The surface this nanobody covers combines β-strands, a neighbouring helix and nearby loops, and offers both nonpolar side chains and exposed backbone groups. It belongs to the bacterial UPF0250 protein PN36_04485.

Target sequence: MNDEDIDLFDFPCEFSLKVMGKSADDFEVLIVKIVRRHCQDLGAVTTRSSKGGKYMSVTVAITAQSRIQLDALYTELSGHERVVMVL

Starting nanobody: QVQLQESGGGLVEAGGSLRLSCLGSGLLSRIYDVGWFRQAPGKEREFVASISSSGDEKNYADSVKGRFTISRDNAKNTVYLQMSSLKPEDTAVYYCAGNRKKVGGVWGQGTQVTVSS

Numbering is sequential along each chain and follows no antibody scheme. At the outset, the binder's framework residues F37 and F47 cover target M20, Y55, V84 and L87, while its CDR3 loop reaches the helix at R67, D71 and Y74. Structures and binding changes alike come from a model's predictions, and none is measured. Each step makes one or two swaps in the template, the best design so far.

## Step 1: G105I

G105I leaves predicted affinity about unchanged, and the swap is not kept. The CDR3 glycine only grazes target L87, whereas isoleucine rests against both L87 and K18. The binder shifts, gaining other contacts but losing the hydrogen bond from its N99 to the target's V86 backbone, so gains and losses may cancel.

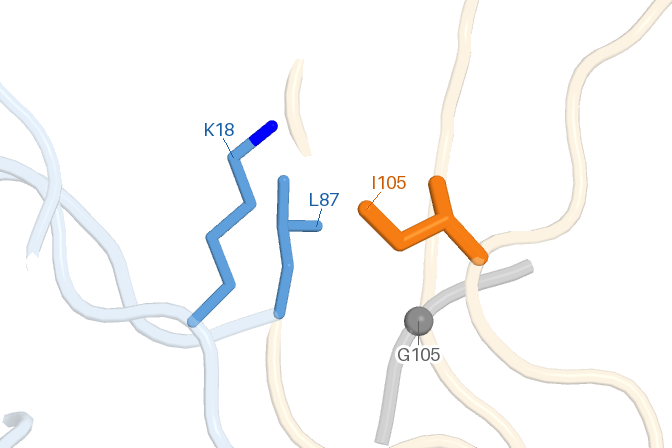
G105I beside target K18 and L87, with the old side chain in gray, the new one in orange and target residues in blue. Only one of the repeated predictions is pictured each time, with dashes for its possible hydrogen bonds; the description keeps to bonds found in a majority of the models.

## Step 2: E57K

After E57K the modelled interface is plausibly more stable, and this variant becomes the template. The CDR2 glutamate has no steady partner, but lysine hydrogen-bonds to the backbone of target S78, H80 and V83, around the end of the helix. Carbonyl oxygens exposed at a helix end suit a positive side chain, which probably explains the gain. The pose also adjusts, bringing binder F47 onto target M20.

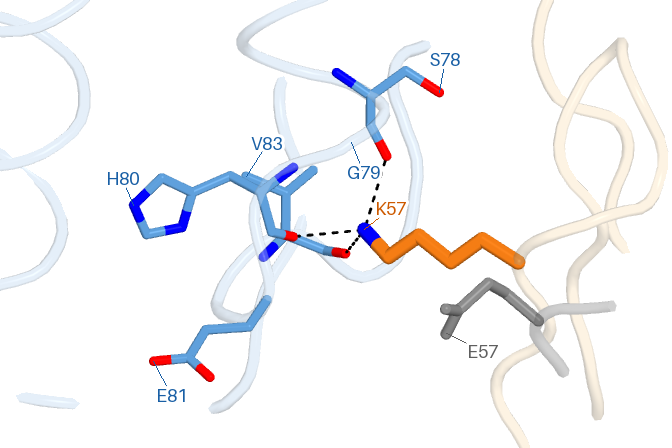
E57K with target S78, G79, H80, E81 and V83.

## Step 3: Y32W/D33G

Set against the template, Y32W/D33G comes out behind in predicted affinity and is dropped. In CDR1, tryptophan keeps the tyrosine's contact with target Y74. Glycine, however, gives up the aspartate's hydrogen bonds to target Y74, S78 and the V86 backbone, and scarcely reaches M85. That loss is the likelier cause, although the two swaps are not separated.

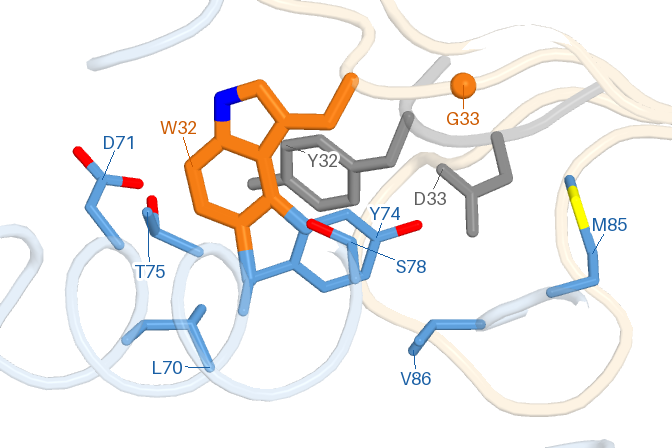
Y32W/D33G with target residues including Y74, S78, M85 and V86.

## Step 4: S50L

S50L sharply lowers predicted affinity, so the template stands. The CDR2 serine hydrogen-bonds to the backbone of target V84 and lies against M85. The variant cannot be placed reliably on the target, but leucine lacks the hydroxyl and may be too bulky for so close an approach.

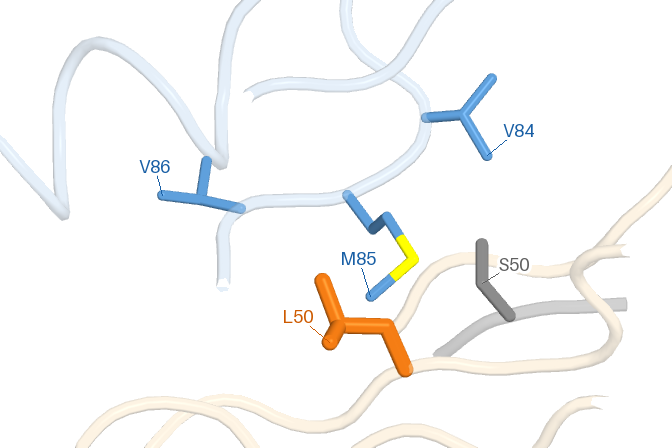
S50L with target V84, M85 and V86.

## Step 5: D33F/K57L

The interface after D33F/K57L is predicted to be less stable, and neither swap is kept. Phenylalanine meets target Y74 and leucine meets target D71, but the hydrogen bonds of both original residues disappear. The binder moves, drawing its F37 and F47 away from target M20. The new nonpolar contacts apparently cannot replace the polar anchors.

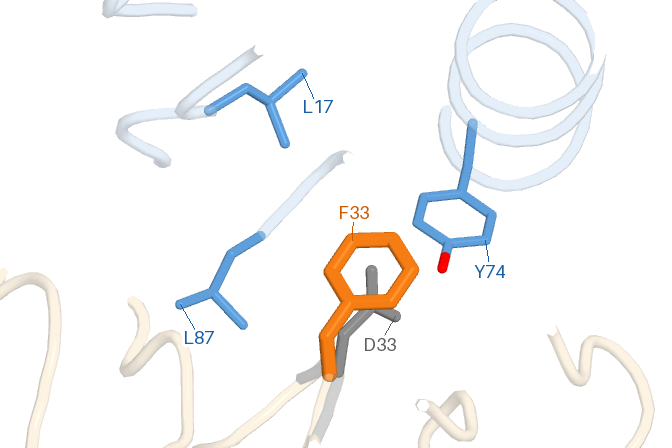
D33F with target L17, Y74 and L87, the old binder laid onto the new pose.

## Step 6: D33S

The D33S variant falls behind the template in computed affinity and is set aside. Serine only brushes target M85 and V86 and makes none of the aspartate's hydrogen bonds, though binder N99 picks up contacts with target Y74 and V86. This single swap suggests that polarity alone is insufficient, and that the aspartate's reach or charge matters.

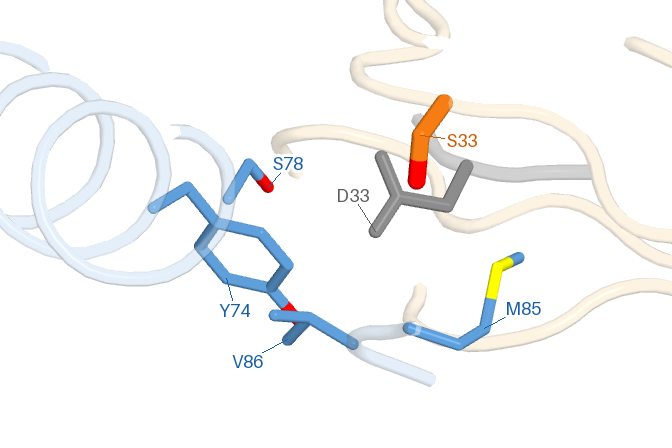
D33S with target Y74, S78, M85 and V86.

## Step 7: G35E/K101H

G35E/K101H greatly reduces expected affinity and is discarded. In the template, binder G35 lies just within reach of target M85, and binder K101 rests on target F9. The variant has no dependable pose. A glutamate crowded against methionine could be costly, but the blame cannot be assigned to either swap.

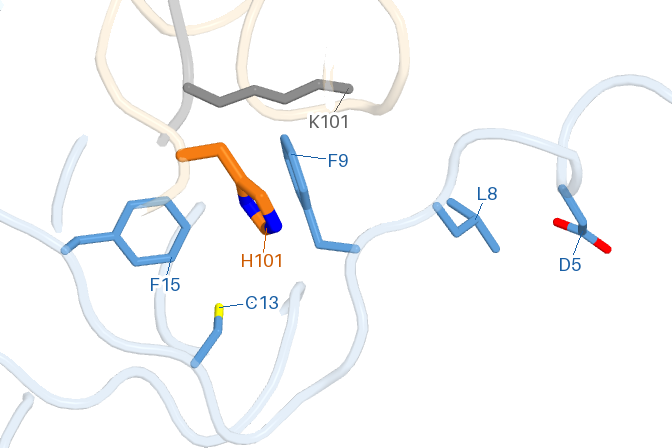
K101H with target D5, L8, F9, C13 and F15.

## Step 8: Y32V/S50T

With Y32V/S50T the modelled interface is plausibly less stable, and the template is unchanged. Valine removes the ring that lies on target Y74, while threonine keeps a hydroxyl but adds a methyl group near target V84 and M85. Either could disturb the fit, and the pose is too uncertain to show which.

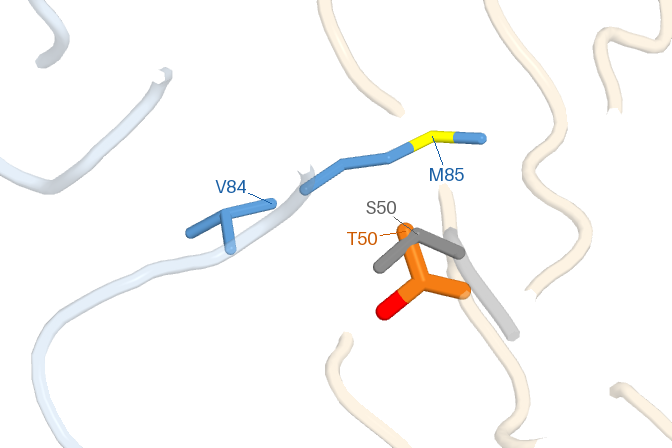
S50T with target V84 and M85.

## Step 9: D33T

D33T trails the template in predicted affinity and is not retained. Threonine still touches target M85 but loses the aspartate's hydrogen bonds. As the pose shifts, binder S50 and K57 also lose their bonds to the backbone of target V84 and S78, respectively. D33 thus seems to help hold the other anchors in register.

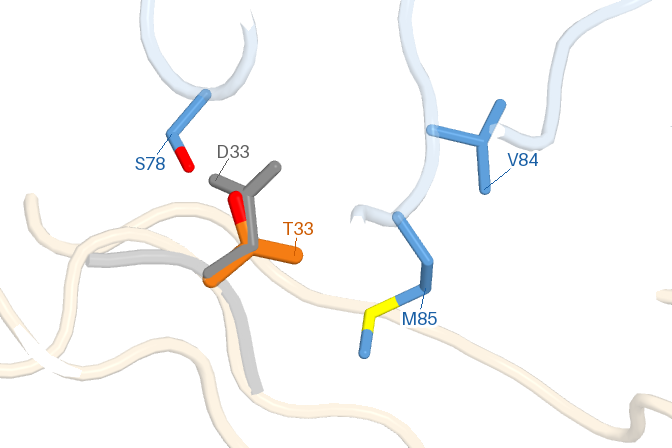
D33T with target S78, V84 and M85, the old binder laid onto the new pose.

## Step 10: R100Q/K102R

R100Q/K102R raises predicted affinity, and both CDR3 swaps enter the template. Binder position 100 has no lasting contact before or after. At 102, lysine lies against target F9 and F15, and arginine against F15 alone. These contacts do not explain the gain, which may be indirect: binder K101 now forms a salt bridge with target D71, and binder N99 meets target Y74.

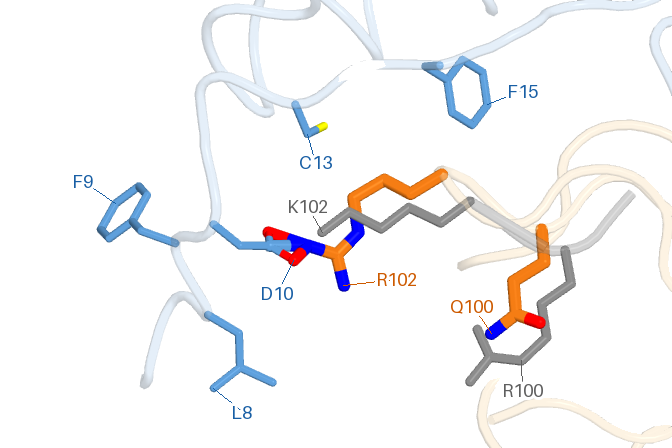
R100Q/K102R with target L8, F9, D10, C13 and F15.

## Step 11: Y32L/N59L

The interface after Y32L/N59L is predicted to be far less stable, and the pair is rejected. The leucines preserve packing against target Y74 and V84. They cannot, however, reproduce the hydrogen bonds from binder Y32 to target D71 and from binder N59 to the target's V84 backbone. One or both bonds probably matter, even beside nonpolar surface.

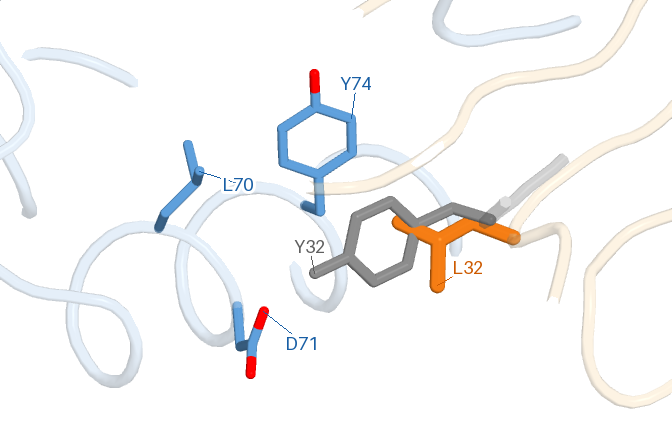
Y32L with target L70, D71 and Y74.

## Step 12: V34I/G104A

V34I/G104A comes out about even in computed affinity, so the template stays. Valine and isoleucine both merely skim target M85, and alanine loses the glycine's faint contact with target F15. Both binder positions appear peripheral enough to tolerate an extra carbon.

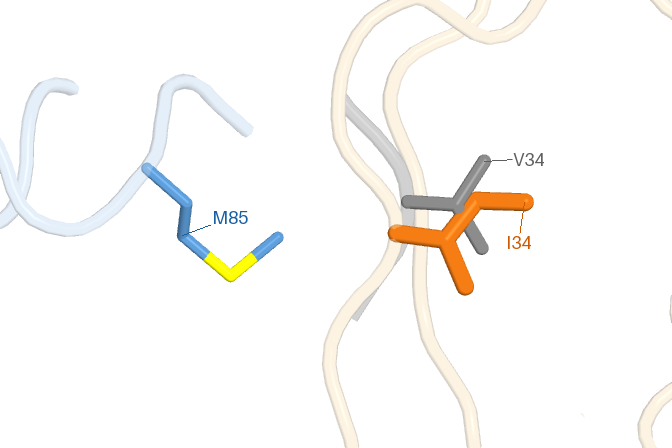
V34I with target M85.

## Step 13: S53R/K101L

S53R/K101L increases expected affinity and is carried forward. Where the CDR2 serine has no regular partner, arginine forms a salt bridge with target D71. Binder position 101 gives up its own bridge to D71 and, as leucine, settles against target L70. The pair may work by preserving a charge pairing while adding nonpolar contact, but neither swap is tested alone.

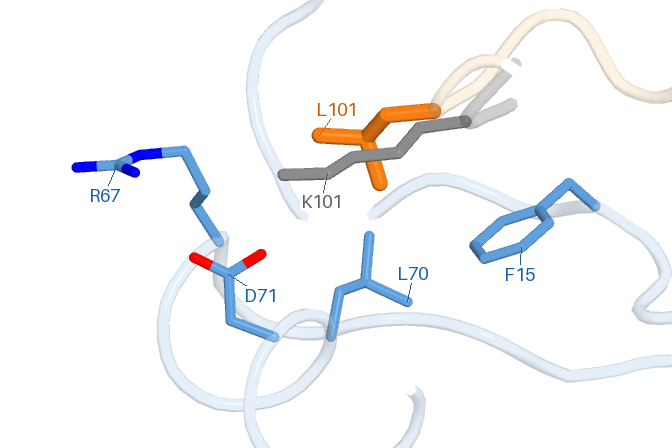
K101L with target F15, R67, L70 and D71.

## Step 14: S52N/V103F

After S52N/V103F the modelled interface is about as stable as before, and the pair is not adopted. Asparagine, like serine, makes only glancing contact with target S78. Phenylalanine loses the valine's contact with target I6 and finds no steady replacement, with little apparent net cost.

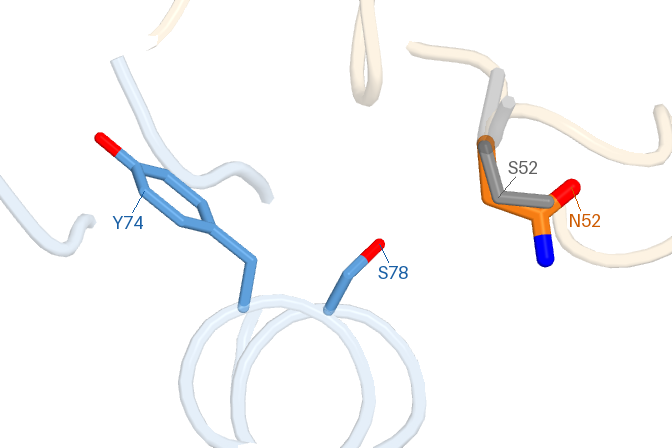
S52N with target Y74 and S78.

## Step 15: V103F/G105S

V103F/G105S comes out ahead in predicted affinity and becomes the template. This time the phenylalanine trades target I6 for the ring of F9, and serine sits against target L87 more fully than glycine does. Binder D33 also gains packing with target V86. Since V103F brings no net gain alongside S52N, its value may depend on the accompanying swap, or the serine may contribute more.

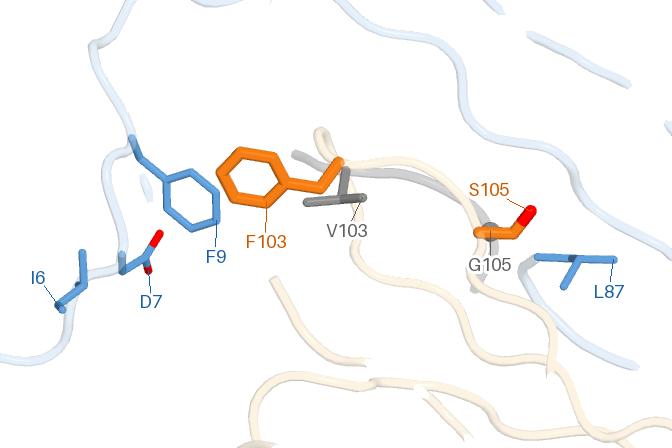
V103F/G105S with target I6, D7, F9 and L87.

## Step 16: S50I/N59E

S50I/N59E lowers predicted affinity steeply and is not kept. Isoleucine contacts target V84 and M85, and glutamate hardly reaches V84, so both hydrogen bonds to the V84 backbone are lost. Binder K57 also loses its bond to target H80. A salt bridge from binder R53 to target D71, absent from the current template, returns but evidently cannot compensate.

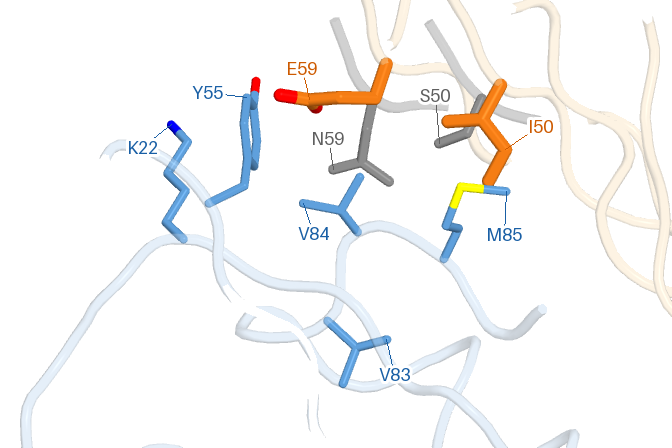
S50I/N59E with target K22, Y55, V83, V84 and M85.

## The resulting design

The best design comes from step 15 and carries S53R/E57K/R100Q/K101L/K102R/V103F/G105S. It is predicted to bind far better than the starting nanobody, and its interface is modelled with confidence.

Final sequence: QVQLQESGGGLVEAGGSLRLSCLGSGLLSRIYDVGWFRQAPGKEREFVASISRSGDKKNYADSVKGRFTISRDNAKNTVYLQMSSLKPEDTAVYYCAGNQLRFGSVWGQGTQVTVSS

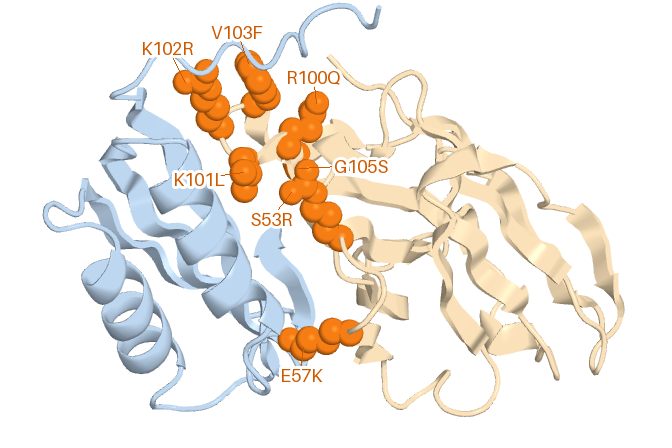
The whole final complex, with the target in pale blue, the binder in pale orange and side chains that differ from the start as orange spheres.

## What the target asks of a binder

The predictions favor a precise polar core, aimed largely at the target's backbone. Aspartate at binder position 33 links target Y74, S78 and V86, and every variant replacing it fares worse. Serine at 50 and asparagine at 59 hydrogen-bond to the backbone of target V84, while lysine at 57 engages the end of the target's helix.

Around this core they favor packing. Binder F37 and F47 cover the target's strands, and binder Y32 lies on target Y74. In CDR3, L101 meets target L70, R102 and F103 share the target patch around F9 and F15, and the small S105 meets target L87. These CDR3 residues arrive in paired swaps, so their individual worth is less certain. The same holds for binder R53, which ends up against target Y74 and near the like-charged R67, without its salt bridge.

The changes to avoid are shrinking or branching the side chain at binder position 33, enlarging the one at 50, and exchanging hydrogen-bonding anchors for hydrophobic residues. Extra nonpolar contact accompanies a predicted gain only when the polar core stays intact.